Biochemist: The target is a phage-associated protein from Pseudomonadota, with this sequence: MYNTRHVLNTLLQRAFKEGRTDVSPMKAQKLLFYTHGWHLATTGHPAIEHNFDVWQFGPVVPDLYHDLKHFGSGPVSSYVKNPFEDKPFVVNPMKKALYESLDIAWEKYIGIPAVNLSAMTHEVGSPWDVARRQGLSTIPNALIRDYFVRSASR

The starting minibinder is: MSARFTAEDEREFQALIEQARRSEDPAEVYDLGARIAAKVASVGGRMSAADHRRLERELWDLNPELVERFRRQRRR

All structures and binding outcomes here are computed predictions, not laboratory measurements.

Is the binder's G44S variant a weaker or stronger partner for the target?

Structural biologist: Much stronger, the prediction suggests. G44, in binder helix 2, only grazes target N116, whereas the serine hydrogen-bonds to it. Elsewhere, binder V29, Y30 and A37 gain contacts with target Q56, W128 and A119 respectively, while binder H52 loses target V115, so the new bond may be only part of the explanation. S44 enters the parent sequence.

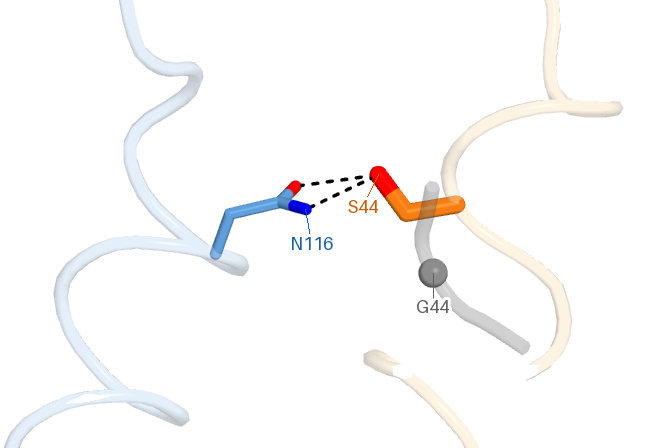
G44S beside target N116, with the old side chain gray, the new one orange and target residues blue. The close-ups each come from a single predicted structure, whose polar contacts are dashed; the discussion ignores those that don't recur across predictions.

Biochemist: How would you characterise the impact of P64N on the bound state?

Structural biologist: The modelled bound state is stabilised. P64, in binder helix 3, rests against target W55 and Y65; asparagine instead hydrogen-bonds to that tyrosine. Binder H52 also gains a hydrogen bond to target N116, and binder L55 and L59 meet target V115, although some contacts with target S73 and M26 go. Removing proline may let the helix settle differently. N64 is carried forward.

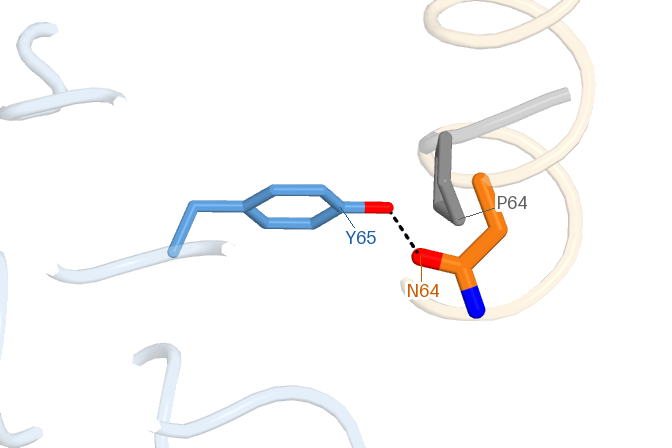
P64N near target Y65, with the old binder superimposed on the new pose.

Biochemist: Characterise the effect of R57L with V67Y on binding.

Structural biologist: Very unfavourable: predicted binding suffers badly. Binder L57 leans on target S73, which the arginine only skimmed. At binder position 67, tyrosine keeps target W55 but trades target Y65 for P62. Either the lost charge or the bulkier ring could be responsible, and neither substitution is kept.

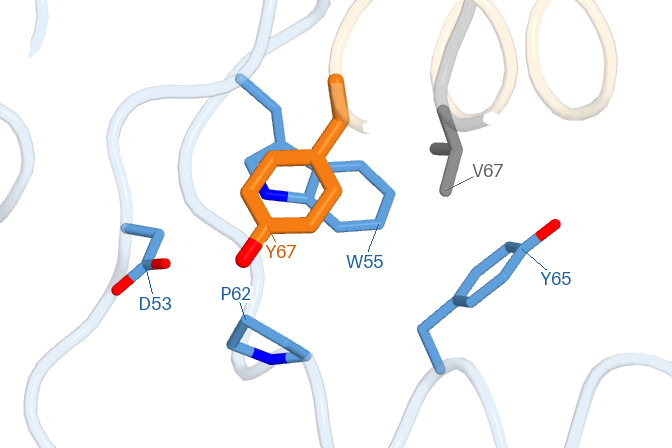
V67Y among target D53, W55, P62 and Y65.

Biochemist: Does L59K improve complementarity at the interface?

Structural biologist: No, computed binding worsens sharply. Binder L59 sits against target F57 and V115, both nonpolar. The variant cannot be placed reliably on the target, so its contacts are unknown, but burying a charged lysine there would probably be costly. Leucine stays.

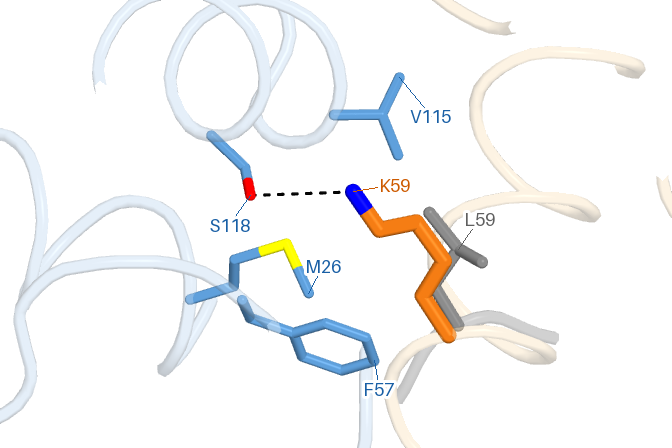
L59K with target M26, F57, V115 and S118.

Biochemist: I only have budget for variants that improve binding. Does Y30F qualify?

Structural biologist: It doesn't; predicted binding is about flat. Y30, in binder helix 2, hydrogen-bonds to the backbone of target V54 and lies against target V54, W55, Q56, W128 and R132. Phenylalanine loses the bond and the W128 contact but keeps the rest, suggesting that the hydroxyl is dispensable. The parent sequence retains tyrosine.

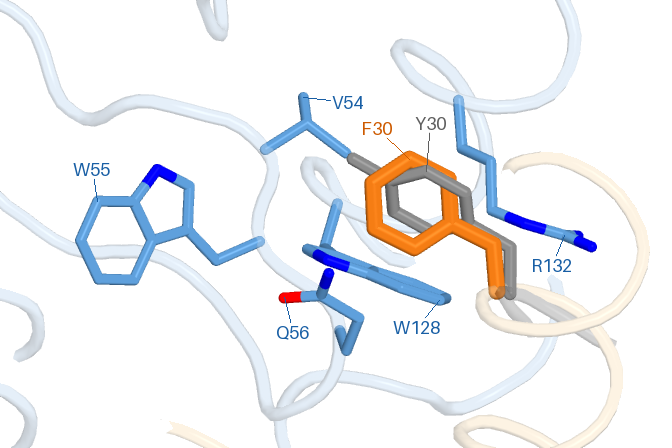
Y30F with target V54, W55, Q56, W128 and R132.

Biochemist: Evaluate F70T: better binder, worse binder, or equivalent?

Structural biologist: Roughly equivalent, as modelled. F70, in binder helix 3, just brushes target Q56, and threonine makes no consistent contact. The large ring seems to contribute little at this edge of the interface. The substitution is not adopted.

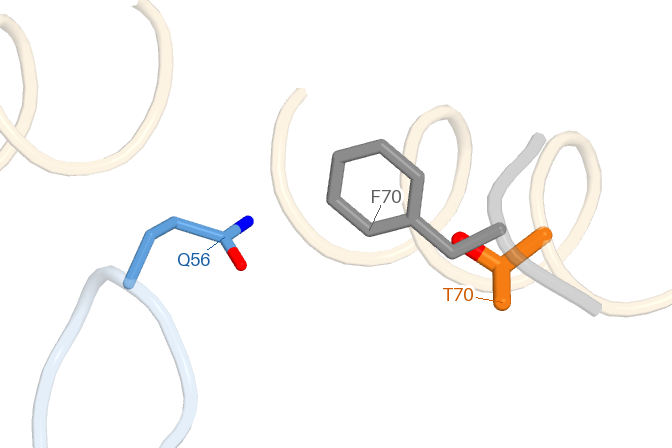
F70T and target Q56.

Biochemist: Is the E56Q variant a weaker or stronger partner?

Structural biologist: Far weaker, according to the prediction. E56, in binder helix 3, hydrogen-bonds to target S24 and touches target A114 and V115. Glutamine does the same, so the contacts don't explain the drop. Since the side chains are similar in shape, I suspect the negative charge matters. Glutamate remains.

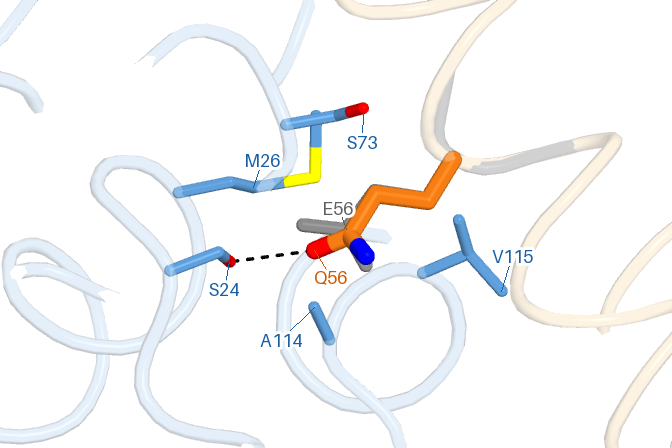
E56Q with target S24, M26, S73, A114 and V115.

Biochemist: What do A34L and I36A together do to the bound state?

Structural biologist: The computed bound state is greatly destabilised. In binder helix 2, A34 hardly reaches target H122, while I36 rests on target F57. No dependable arrangement emerges for the variant. Leucine might crowd the interface, or alanine might leave a gap beside the target's ring, but the pair doesn't separate those possibilities. Both are dropped.

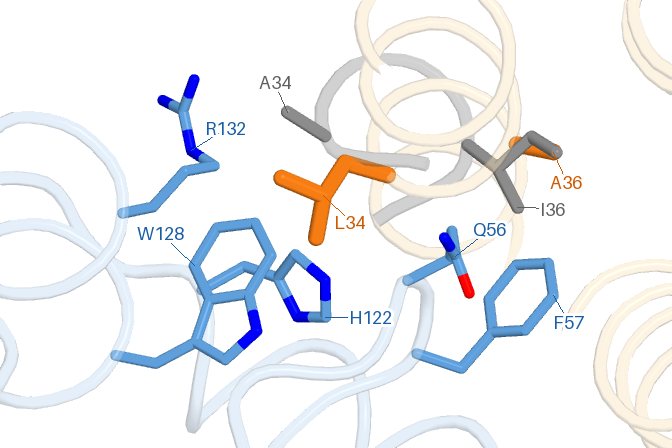
A34L and I36A overlaid on the earlier pose, with target Q56, F57, H122, W128 and R132.

Biochemist: Characterise the effect of H52R with V67Y on binding.

Structural biologist: Unfavourable: predicted binding falls steeply. At binder position 52, arginine keeps target P113 and adds V115, but loses histidine's hydrogen bond to target N116. Binder Y67 retains target W55 and Y65 and hydrogen-bonds to target H66. Meanwhile, binder L55 and L59 lose target V115, and binder W60 loses target S73. Both variants containing V67Y fare poorly, which casts suspicion on it without isolating it. The parent sequence stands.

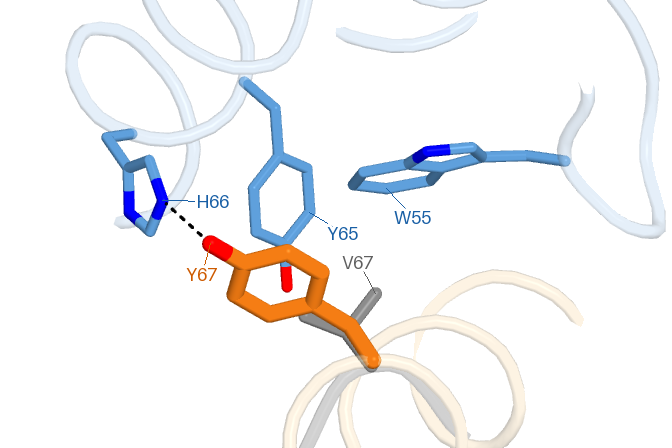
V67Y with target W55, Y65 and H66.

Biochemist: Does E56L make for a better fit with the target?

Structural biologist: No, modelled binding is much worse. Leucine keeps target A114 and V115 and adds target M26 and S73, but gives up the charge and the hydrogen bond to target S24. Extra packing apparently cannot replace what the carboxylate supplies, so binder E56 stays.

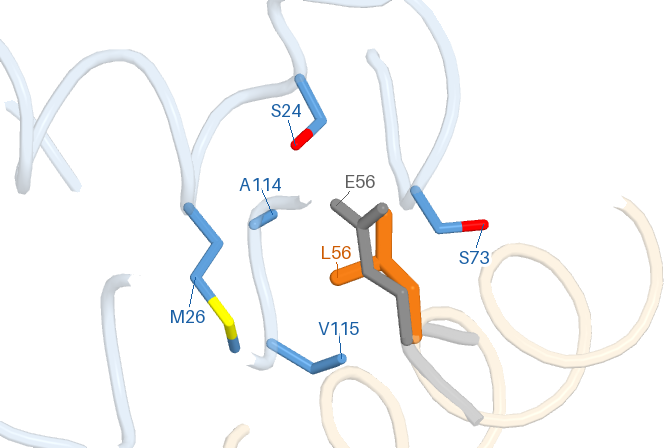
E56L with target S24, M26, S73, A114 and V115.

Biochemist: Does the reversion S44G earn a place in my budget?

Structural biologist: It doesn't; expected binding is essentially flat. Glycine loses the hydrogen bond to target N116 and scarcely contacts it. That is surprising after the large gain from G44S. Perhaps the contacts that arrived with P64N, including binder H52's bond to the same asparagine, now make serine less important. S44 is retained.

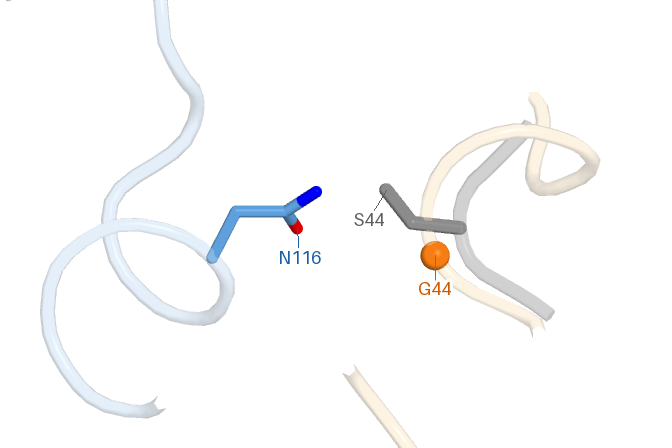
S44G beside target N116.

Biochemist: Evaluate I36L with E56L: better, worse, or equivalent?

Structural biologist: A far worse binder, by prediction. In the parent sequence, binder I36 meets target F57 and binder E56 bonds to target S24; the variant has no trustworthy placement to compare. E56L is already damaging alone, so this says little about leucine at binder position 36. Neither is carried forward.

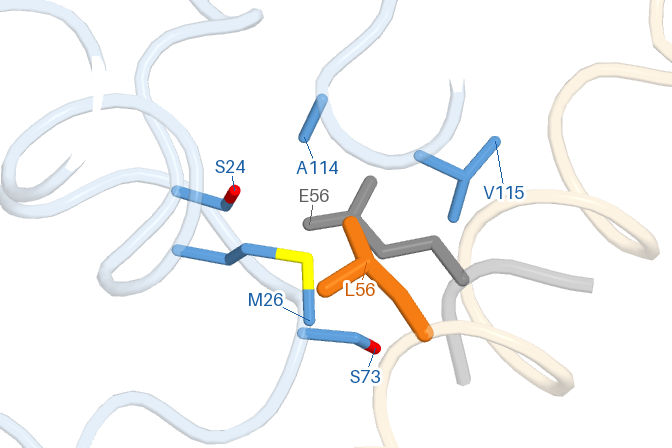
E56L amid target S24, M26, S73, A114 and V115.

Biochemist: Does L62Y make the binder a weaker or stronger partner?

Structural biologist: Weaker, it appears from the prediction. L62, in binder helix 3, touches target F57. Tyrosine keeps that contact and also lies against target Q56, forming a hydrogen bond with it. Those contacts don't account for the loss, though moving a hydroxyl out of water can cost more than a new bond repays. Leucine is kept.

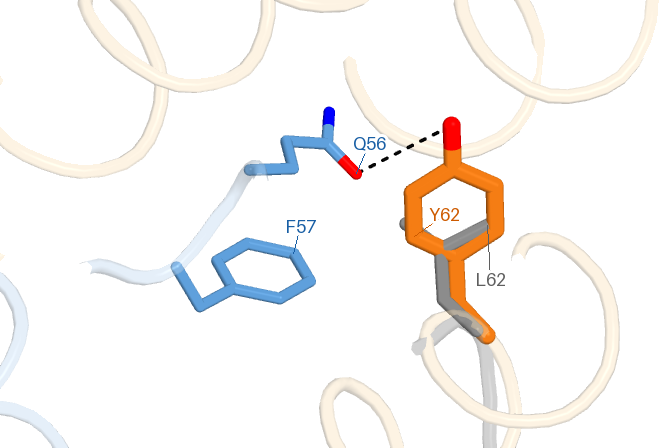
L62Y with target Q56 and F57.

Biochemist: How would you characterise the impact of V40T with N63D on the bound state?

Structural biologist: It is predicted to be severely destabilised. Binder V40 contacts target V115, N116 and A119, and threonine keeps only V115. Binder N63 touches target F57, while aspartate extends to target W55 and Q56 and bonds to the target backbone at Q56 and F57. Binder helix 3 also gains contacts with target M26, G72 and S73, but binder Y30 loses target W55, Q56 and its bond to V54. The losses along binder helix 2 may outweigh the gains, though neither substitution can be singled out. Both are discarded.

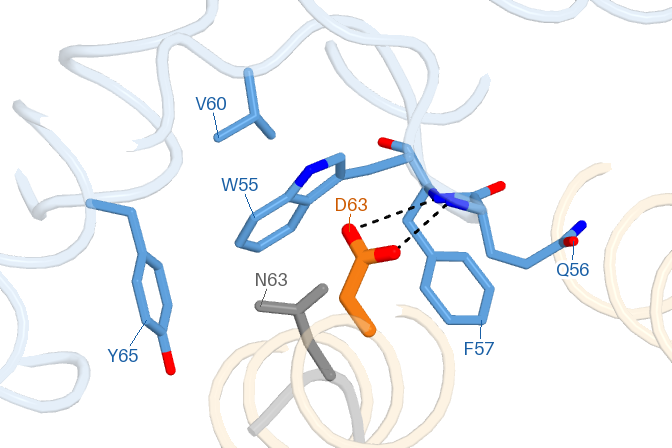
N63D with target W55, Q56, F57, V60 and Y65.

Biochemist: Characterise the effect of V40R on binding.

Structural biologist: Strongly unfavourable: computed binding suffers heavily. Binder V40 fits against the target helix bearing V115, N116 and A119, and with arginine the binder's position becomes uncertain. A long, charged side chain probably cannot be accommodated in that close, largely nonpolar space. Valine stays.

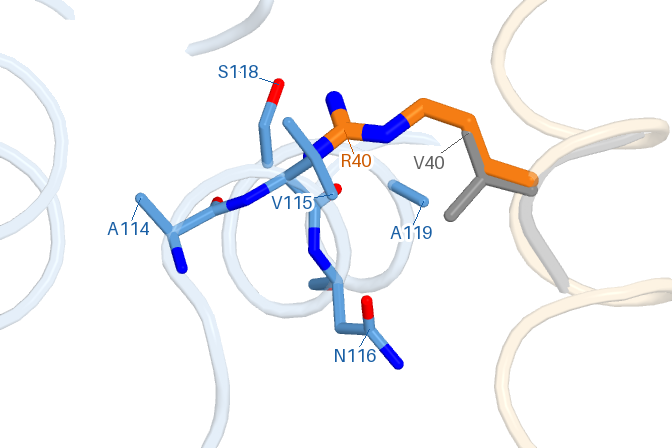
V40R overlaid on the earlier pose, with target A114, V115, N116, S118 and A119.

Biochemist: Do E56I and L66A improve complementarity?

Structural biologist: No, predicted binding worsens greatly. They replace the glutamate that bonds to target S24 and a leucine resting on target Q56, and the resulting complex is too uncertain to read. This agrees with the other replacements of binder E56, although L66A may contribute. The parent sequence is unchanged.

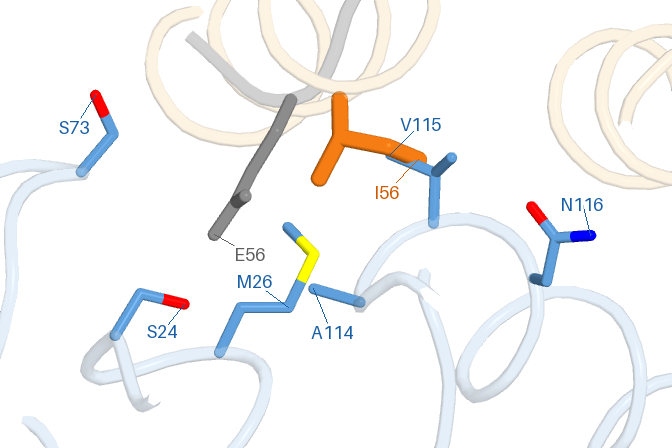
E56I overlaid on the earlier pose, with target S24, M26, S73, A114, V115 and N116.

Biochemist: My budget still covers only improvements. Does A41M with N63L qualify?

Structural biologist: It qualifies; predicted binding goes up. A41, in binder helix 2, has no lasting target contact, whereas methionine reaches target A119 and M120. At binder position 63, leucine keeps target F57 and adds W55. Both plausibly bury more nonpolar surface, but I can't divide the credit. Both join the parent sequence.

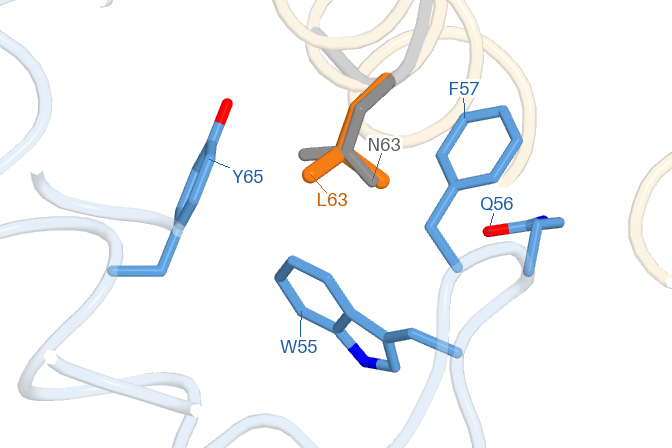
N63L with target W55, Q56, F57 and Y65.

Biochemist: Evaluate Y30F with E58D: better binder, worse binder, or equivalent?

Structural biologist: About equivalent in the prediction. Binder F30 again lacks the bond to the backbone of target V54, but this time preserves all of tyrosine's packing. Binder position 58 makes no regular target contact with either acidic side chain. Neither substitution is taken up.

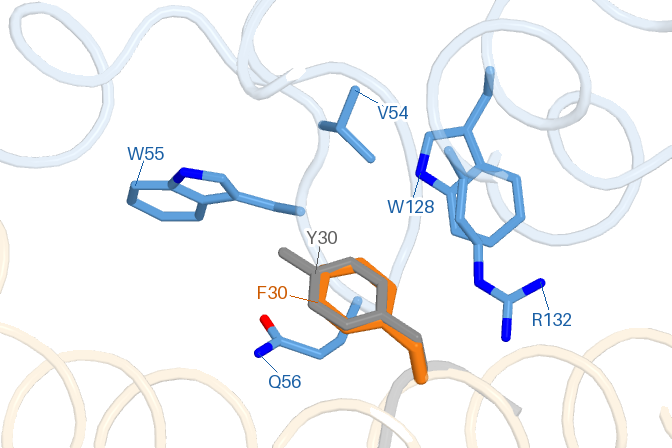
Y30F among target V54, W55, Q56, W128 and R132.

Biochemist: Which design comes out best overall?

Structural biologist: The one carrying A41M, G44S, N63L and P64N. It has a confidently modelled interface and is predicted to bind far better than the starting design. Its sequence is: MSARFTAEDEREFQALIEQARRSEDPAEVYDLGARIAAKVMSVSGRMSAADHRRLERELWDLLNELVERFRRQRRR

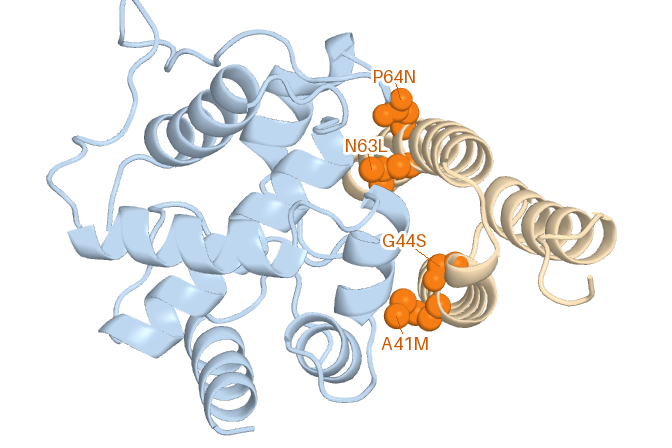
The whole final complex, with the target pale blue, the binder pale orange and side chains that differ from the start as orange spheres.

Biochemist: What does this target want from a binder?

Structural biologist: The predictions favour a largely nonpolar face across binder helices 2 and 3. Binder I36, L59, L62 and L63 gather around target F57, while binder V40, L55 and L59 cover target V115. Methionine at binder position 41 and leucine at 63 are favoured as a pair. An aromatic ring at binder position 30 lies across target V54, W55 and Q56, with tyrosine and phenylalanine serving about equally.

Among polar residues, the clearest predicted preference is glutamate at binder position 56, beside target S24, where even glutamine falls far short. Asparagine is preferred to proline at binder position 64, next to target Y65. Serine at binder position 44 helps the starting sequence but later appears dispensable.

The predictions argue against positive charges at binder positions 40 and 59, neutral replacements at 56 and tyrosine at 62. Tyrosine at 67 is also suspect, though seen only alongside other substitutions. They favour preserving the nonpolar packing and the glutamate over simply adding hydrogen bonds.